# A nanobody on the helical face of a DUF1320 protein

The binder covers a mostly helical surface of a DUF1320 domain-containing protein from Opitutaceae, where nonpolar side chains mix with charged ones beside a short loop. Structures and binding effects here are all computed predictions and may be mistaken.

Target: MQWITLTAADLNDYLLAKQMEALRTKALAAGQADPFGPVAVDVVNKVRSYIASNTANRVSATPLAIPPELKIDTCYLIIAPMLGRLGIDLTKDQSEAVARAYSTLIGLRDKKLLVSMPDDPVEPDVQPESAPGFWGSDEKIPL

Starting nanobody: DVQLQASGGGSVQAGGSLRLSCVASQNIFGDAYAGWYRQVPGSQRERVALIFLNSIYYAGSVEGRFTISRDNAKNSIYLQMNNLKPEDSAVYYCRAIFRRDYWGQGTQVTVSS

This is the structural model for those sequences.
Amino acid sequence: MQWITLTAADLNDYLLAKQMEALRTKALAAGQADPFGPVAVDVVNKVRSYIASNTANRVSATPLAIPPELKIDTCYLIIAPMLGRLGIDLTKDQSEAVARAYSTLIGLRDKKLLVSMPDDPVEPDVQPESAPGFWGSDEKIPL
Amino acid sequence: DVQLQASGGGSVQAGGSLRLSCVASQNIFGDAYAGWYRQVPGSQRERVALIFLNSIYYAGSVEGRFTISRDNAKNSIYLQMNNLKPEDSAVYYCRAIFRRDYWGQGTQVTVSS
């Protein structure tokens, strides 16, 4: 399965028109850089860590890629801090969607849910019981 | 199921300080959308401060005087309230959105002139 990388436009389907307008105008008027990039990095890395906590899953080797089936959940997790940063409340429906996104992530961590296998999976960090003194003779490099 | 317990309220003279604590029964604050709200009887609940990952928000009326913080080892968030004013008098609630929208019981803050 091709995993996806989110863009700021992906959030639009999950925002009210007035929230979209506020994000565009208030962030720019404050002279701040668009916060989407840093916020998305924080959230997506958290989502990927939940996926990786279940060894039956693999994350994509593509940085910041997520499974397509987690797009909506991840969008809501990004929207919450972006709106909160500007003092804009979540609607009741948005708050419930954030809560459902967490329930999904906990289900992944509790091994109750699987995600689609990426086309470029990162190998799990499974090391043979490596000898601590495994150093080269003349070249004593740790491997 | 998560329970939130807020504490640290009390009476203080104007210009004084208080520190509110909110302890969660589970370790959620590293991930949760969380913060502090306050309510004066007869009014709507007002958002005071929020914290989520690396994002923090303060209401304009408290910015520069109040500081939200998080200690994940203690399953807690805090609200340090400095230079308190009579208009800060309210019941303060902590809130977290995780698997559900959780609210703590209130803690009363009373600031006398």
């Amino acid at each position: 399965m091709q995993w996806i990388t989110l863009t700021a436009a992906d959030l639009n389907d999950y925002l009210l028109a007035k929230q979209m307008e506020a994000l565009r105008t208030k962030a720019l008027a404050a002279g701040q850089a668009d916060p989407f990039g840093p916020v998305a990095v924080d959230v997506v890395n958290k989502v990927r860590s939940y996926i990786a906590s279940n060894t039956a899953n693999r994350v994509s080797a593509t940085p910041l890629a997520i499974p397509p089936e987690l797009k909506i959940d991840t969008c809501y997790l990004i929207i919450a801090p972006m709106l909160g940063r500007l003092g804009i409340d979540l609607t009741k429906d948005q708050s419930e969607a954030v809560a459902r996104a967490y329930s999904t992530l906990i289900g992944l961590r509790d091994k109750k849910l699987l995600v689609s296998m990426p086309d470029d999976p990162v190998e799990p960090d499974v090391q043979p019981e490596s000898a601590p003194g495994f150093w080269g003779s003349d070249e004593k490099i740790p491997l | 199921d998560v329970q939130l317990q807020a504490s640290g309220g009390g009476s203080v003279q104007a210009g004084g300080s208080l520190r509110l604590s909110c302890v969660a029964s589970q370790n959620i604050f590293g991930d949760a959308y969380a913060g502090w709200y306050r309510q004066v009887p007869g009014s709507q609940r007002e958002r005071v401060a929020l914290i989520f990952l690396n994002s923090i928000y303060y209401a304009g009326s408290v910015e520069g005087r109040f500081t939200i913080s998080r200690d994940n080892a203690k399953n807690s968030i805090y609200l340090q309230m400095n230079n308190l004013k009579p208009e800060d008098s309210a019941v303060y609630y902590c809130r977290a959105i995780f698997r559900r929208d959780y609210w703590g019981q209130g803690t009363q803050v009373t600031v006398s002139s």

Numbering runs sequentially along each chain, without an antibody scheme. Each step modifies the best design so far and is compared with it.

## CDR3 and CDR1 against the helices

The first step, R95I in CDR3, is predicted to weaken binding greatly. The binder's Arg95 only grazes the target's Ser95, yet with isoleucine no reliable pose emerges. So slight a contact does not explain the result; the arginine may also support its own loop.

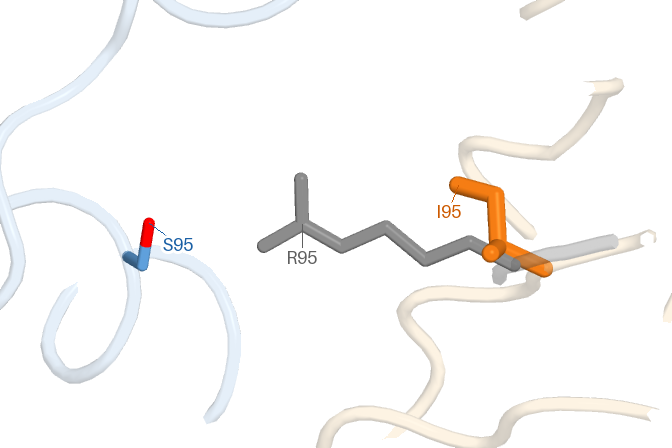
R95I near the target's Ser95, with the old side chain gray, the new one orange and target residues blue. Only one of the repeated predictions is pictured each time, with dashes for its possible hydrogen bonds; only those that persist from model to model count as bonds in the text.

F98W, also in CDR3, is superior by the score and is carried forward. Tryptophan rests against the target's Tyr102 and Ile106, as phenylalanine does. Its larger ring probably covers this hydrophobic patch more fully.

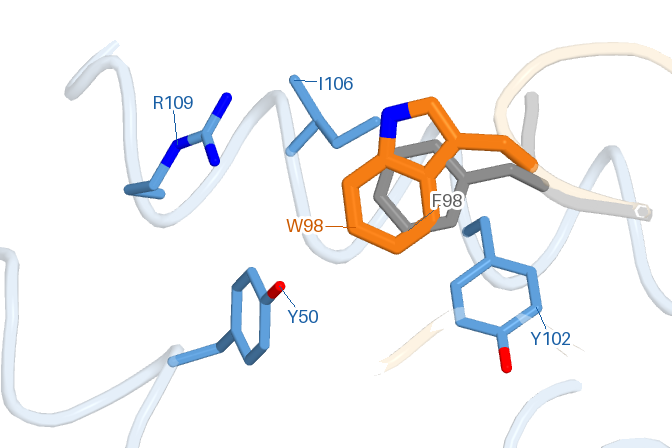
F98W with the target's Tyr50, Tyr102, Ile106 and Arg109.

In CDR1, Y33M is predicted to be helpful and joins the best design so far. Tyrosine lies against the target's Ala80 and Leu90, with a backbone hydrogen bond to Tyr102; methionine instead meets Pro81 and Gly84. Its flexible, nonpolar chain may suit these small residues, though contacts also shift at the binder's Asp31, Arg47 and Tyr57.

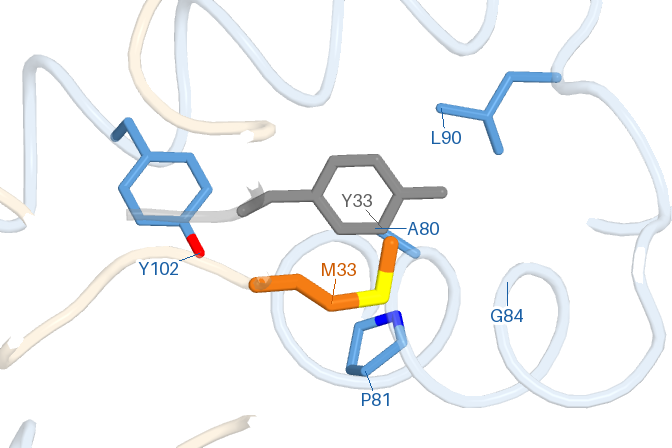
Y33M with the target's Ala80, Pro81, Gly84, Leu90 and Tyr102.

## CDR2 and the CDR1 contact with the target's Lys46

The next step combines M33Y with F52H, S55Y and Y57N in CDR2. It is predicted to strengthen binding, and all four changes are kept. Tyr33 returns to the target's Ala80 and Leu90. His52 gives up phenylalanine's contacts with the target's Val39 and Val43, keeps Pro81, and adds Ala80 and a hydrogen bond to Tyr102.

Where serine hardly reaches the target, Tyr55 lies against its Val39, Pro81 and Arg85 and hydrogen-bonds to Asp42. Asn57 replaces a glancing contact with a hydrogen bond to the target's Arg85 backbone and packing against Arg85 and Gly87. These polar matches plausibly help, but no change can be credited alone.

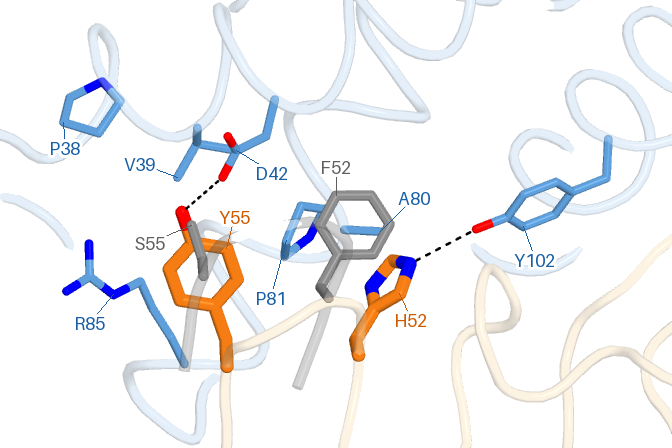
F52H and S55Y with the target's Val39, Asp42, Ala80, Pro81, Arg85 and Tyr102.

D31N in CDR1 is far inferior by the score. Asp31 forms a salt bridge with the target's Lys46, a hydrogen bond to Tyr50 and a backbone hydrogen bond to Tyr102. Asparagine holds no steady contact, and the binder sits differently. Since the two side chains are similar in shape, the negative charge seems to matter.

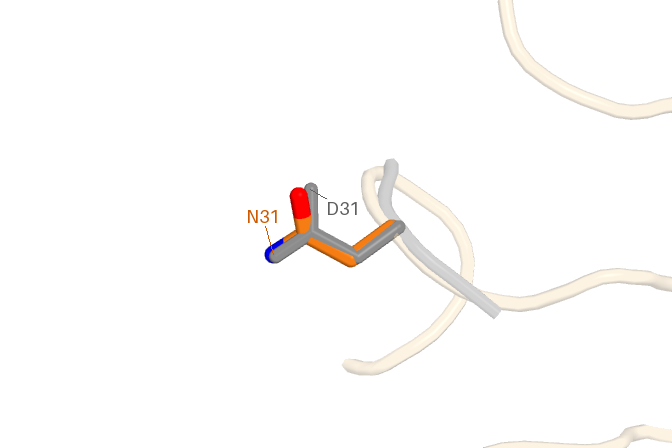
D31N, with the old binder laid onto the new pose and no target residue close enough to draw.

Together, D31E in CDR1 and L50R, L53H and Y55V in CDR2 are predicted to be very harmful. No dependable pose remains. Glutamate lengthens the acid facing the target's Lys46, arginine and histidine replace leucines resting on its Gly84 and Pro81, and valine lacks the hydroxyl that reaches its Asp42. Any of these could be responsible.

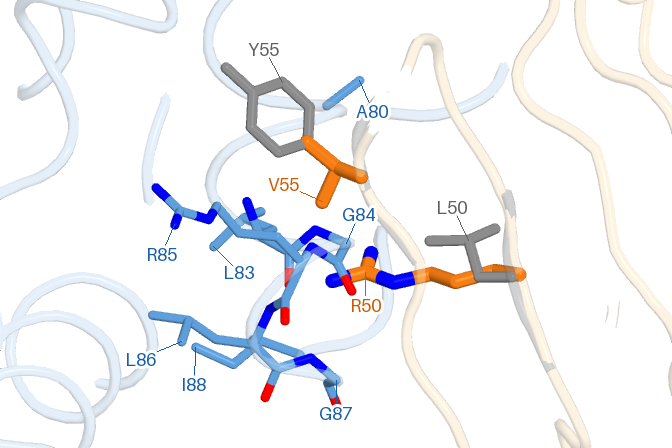
Y55V and L50R, laid onto the earlier design's pose, with the target's Ala80 and Leu83 through Ile88.

D31Q is predicted to weaken binding sharply. The pose changes, and the neutral glutamine leaves the target's Lys46 and Tyr50 to touch Asp89 and hydrogen-bond to the Leu90 backbone. This suggests that aspartate helps set the binder's orientation.

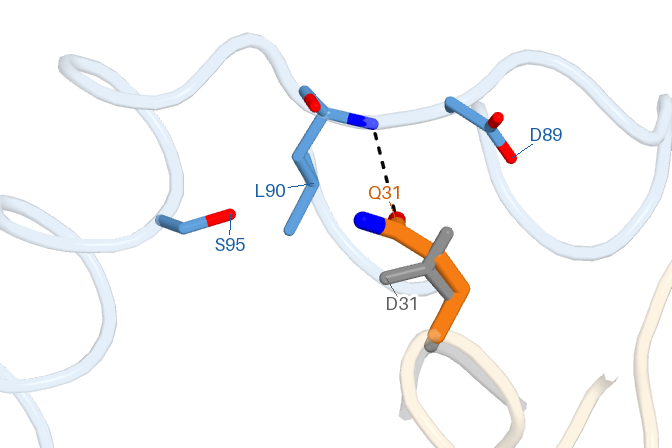
D31Q, with the old binder laid onto the new pose, near the target's Asp89, Leu90 and Ser95.

With H52Y in CDR2, the design is inferior by the score, and by a wide margin. Tyrosine keeps the target's Pro81 and the hydrogen bond to Tyr102 but loses Ala80, while the binder's Arg99 loses its packing on the target's Ser103. The bigger ring may fit poorly, although these losses look small for such an effect.

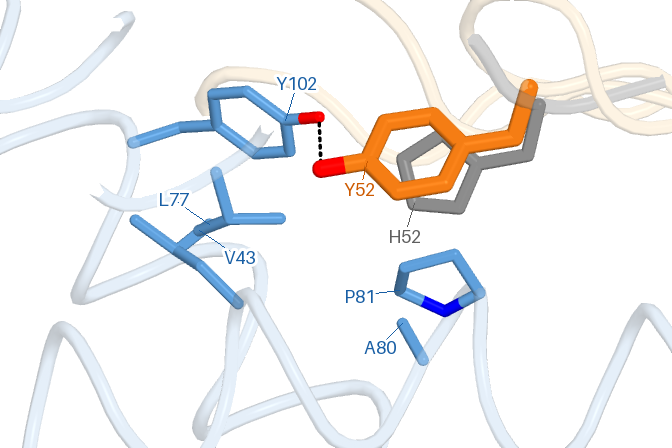
H52Y with the target's Val43, Leu77, Ala80, Pro81 and Tyr102.

Restoring the starting CDR2 through H52F, Y55S and N57Y, along with W98M in CDR3, is predicted to be strongly harmful. Phe52 touches the target's Leu77, Pro81 and Tyr102, but the three CDR2 positions lose their hydrogen bonds to its Tyr102, Asp42 and Arg85. Met98 keeps the target's Tyr102 and lets go of Ile106. New contacts from the binder's Arg47 and Leu53 apparently do not compensate, and the blame cannot be divided.

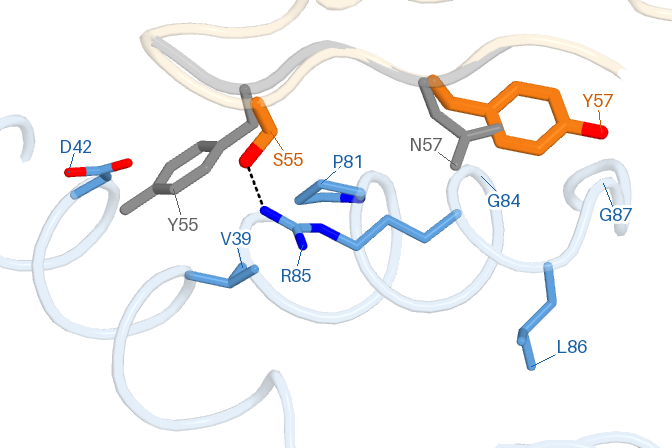
N57Y and Y55S, with the old binder laid onto the new pose, near the target's Val39, Asp42, Pro81 and Gly84 through Gly87.

## The target's Gly87 loop and the helix beyond it

I97Y in CDR3 is predicted to weaken binding severely. Ile97 nestles against the target's Ser95, Val98 and Ala99, whereas tyrosine yields no trustworthy pose. A long, rigid ring probably lacks room against this helix.

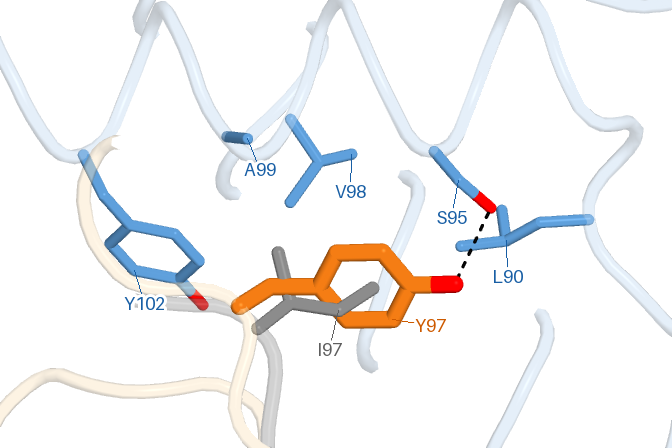
I97Y with the target's Leu90, Ser95, Val98, Ala99 and Tyr102.

The CDR2 change N57Q is inferior by the score. Glutamine touches the target's Gly84, Arg85 and Gly87 but lacks asparagine's hydrogen bond to the Arg85 backbone. The binder's framework Arg47 also switches its hydrogen bond from the target's Gly87 backbone to that of Gly84. The extra methylene likely puts the amide out of position.

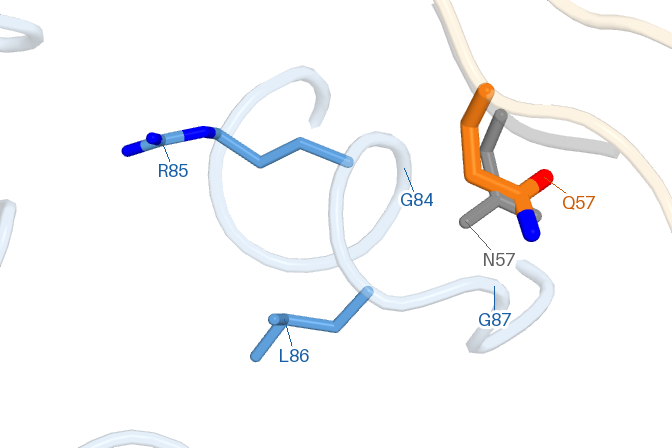
N57Q with the target's Gly84, Arg85, Leu86 and Gly87.

Y33I in CDR1 is predicted to do considerable harm. Isoleucine keeps the target's Ala80 but loses Leu90, and the binder's Ile97 comes away from the target's Ser95, Val98 and Ala99. A shorter, branched side chain may fill this space less well than tyrosine or methionine, unsettling CDR3.

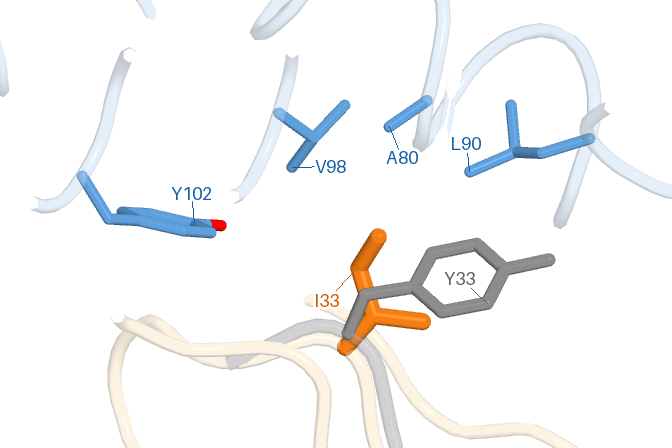
Y33I with the target's Ala80, Leu90, Val98 and Tyr102.

R99K in CDR3 is predicted to be harmless, scoring about the same, and is not adopted. Lysine loses arginine's packing on the target's Ser103 but retains Ile106 and the backbone hydrogen bond to Ser103. The guanidinium group appears dispensable.

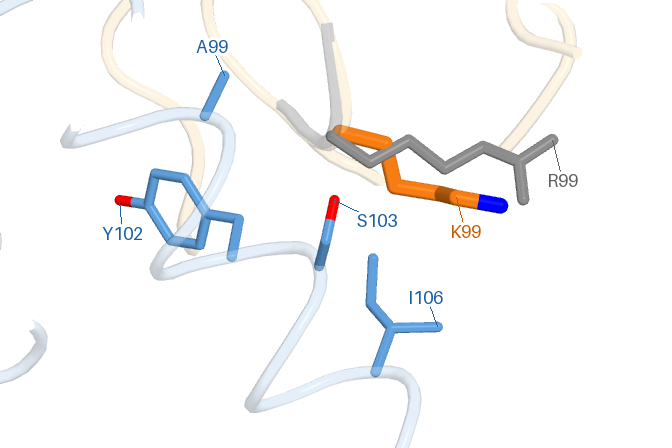
R99K with the target's Ala99, Tyr102, Ser103 and Ile106.

## Around the target's Tyr102

A step spanning all three CDRs, D31Y, Y55D, N57S and R99E, is far inferior by the score. Tyr31 lies against the target's Lys46, Tyr50, Tyr102 and Leu105, but loses the salt bridge and the hydrogen bond to Tyr50. Asp55 gains a salt bridge with the target's Arg85 while leaving Val39 and Asp42. Ser57 bonds to the target's Gly84 backbone instead of Arg85, and Glu99 merely rests on its Ser103. Losing Asp31 is a plausible cause, though it is not isolated here.

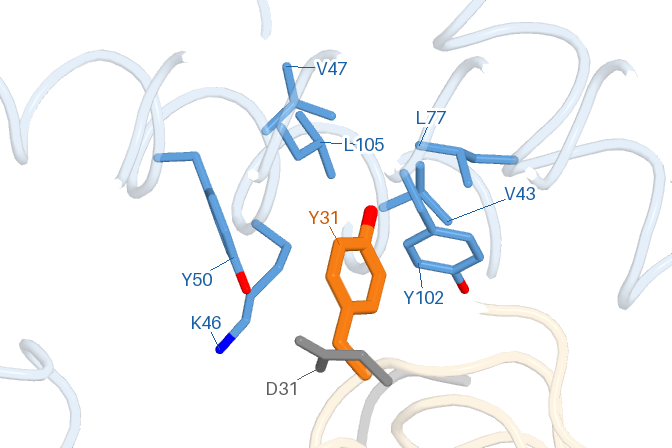
D31Y with the target's Lys46, Tyr50, Tyr102 and Leu105.

H52L in CDR2 leaves predicted binding about unchanged, so histidine stays. Leucine keeps the target's Ala80 and Pro81 without the side-chain hydrogen bond to Tyr102, which gains contacts from the binder's Tyr33 and Ile97. Since tyrosine keeps that bond and fares much worse, size seems more important here than hydrogen bonding.

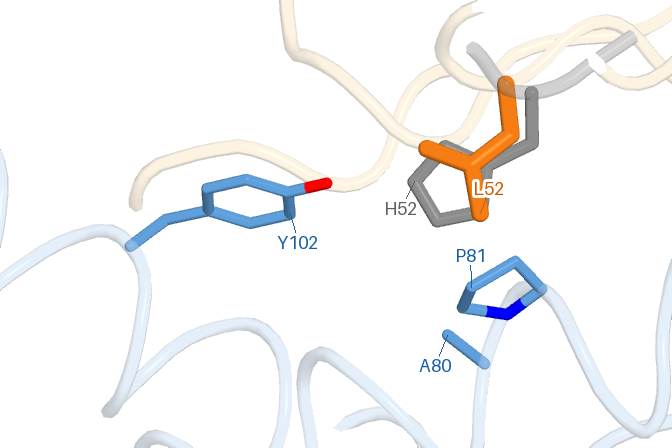
H52L with the target's Ala80, Pro81 and Tyr102.

R99Y is about level by the score, and the best design so far keeps its CDR3 arginine. Tyrosine still rests on the target's Ser103 and Ile106, without the backbone hydrogen bond. Neither that bond nor a positive charge appears necessary.

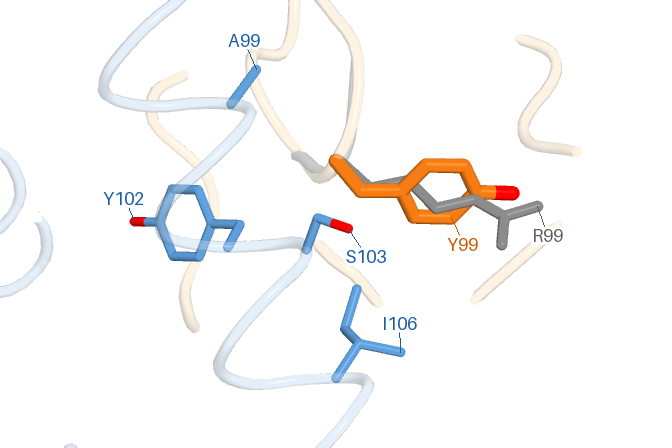
R99Y with the target's Ala99, Tyr102, Ser103 and Ile106.

The CDR3 change I97F is predicted to weaken binding greatly. Isoleucine's fit against the target's Ser95, Val98 and Ala99 gives way to no reliable pose. Phenylalanine behaves like tyrosine, pointing to ring bulk rather than the hydroxyl as the likely problem.

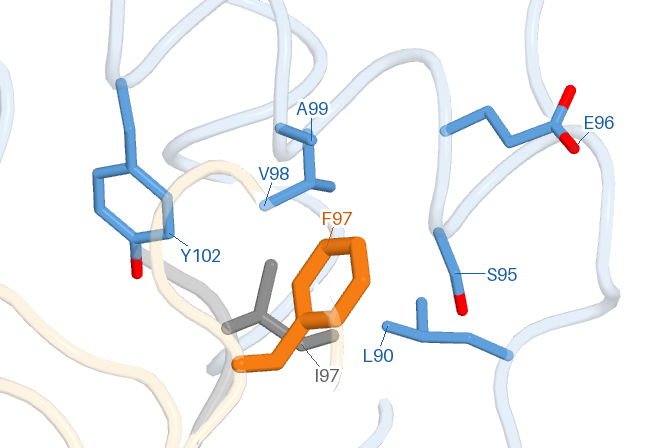
I97F with the target's Leu90, Ser95, Val98, Ala99 and Tyr102.

D31G in CDR1 is predicted to be very harmful. Glycine preserves the backbone hydrogen bond to the target's Tyr102 but offers nothing to its Lys46 or Tyr50. The backbone contact alone seems insufficient without the carboxylate.

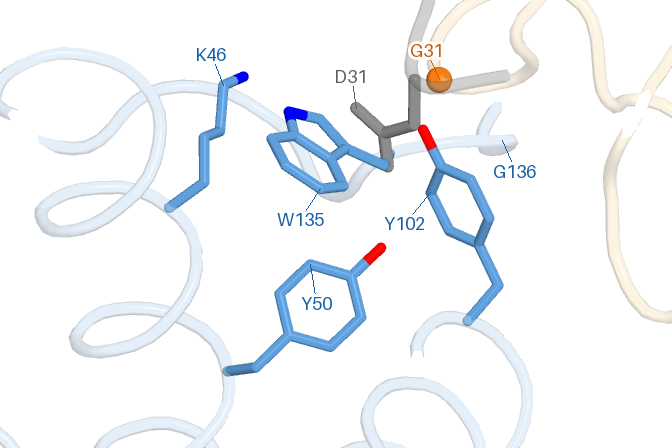
D31G with the target's Lys46, Tyr50, Tyr102, Trp135 and Gly136.

## What this target wants

The best design overall comes from the fourth step and carries F52H, S55Y, Y57N and F98W relative to the start. It is far superior to the starting nanobody by the score, with a confidently predicted interface.

Final nanobody: DVQLQASGGGSVQAGGSLRLSCVASQNIFGDAYAGWYRQVPGSQRERVALIHLNYINYAGSVEGRFTISRDNAKNSIYLQMNNLKPEDSAVYYCRAIWRRDYWGQGTQVTVSS

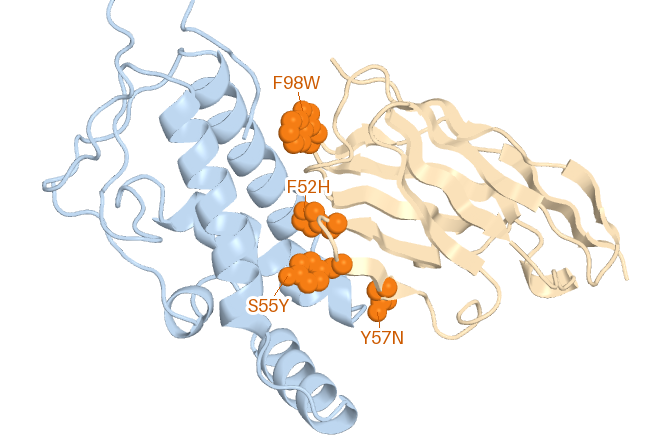
The final complex, with the target pale blue, the binder pale orange and side chains that differ from the start as orange spheres.

The predictions favor aspartate at binder position 31, facing the target's Lys46 and Tyr50. In CDR3 they favor Arg95, which hydrogen-bonds to the target's Ser95 in the final model, a compact Ile97 against the helix, and a broad Trp98 over the target's Tyr102 and Ile106. Position 99 accepts arginine, lysine or tyrosine.

Near the target's Ala80 and Pro81, they favor a long side chain at 33 (tyrosine, or methionine with the starting CDR2) and a medium-sized histidine or leucine at 52. Asn57 suits the target's Arg85 backbone, and framework Arg47 pairs with its Asp89. Tyr55 reaches the target's Asp42, though it is never tested alone.

The predictions argue against removing the charge at 31, against aromatic rings at 97, and against isoleucine at 33 or 95, tyrosine at 52 and glutamine at 57.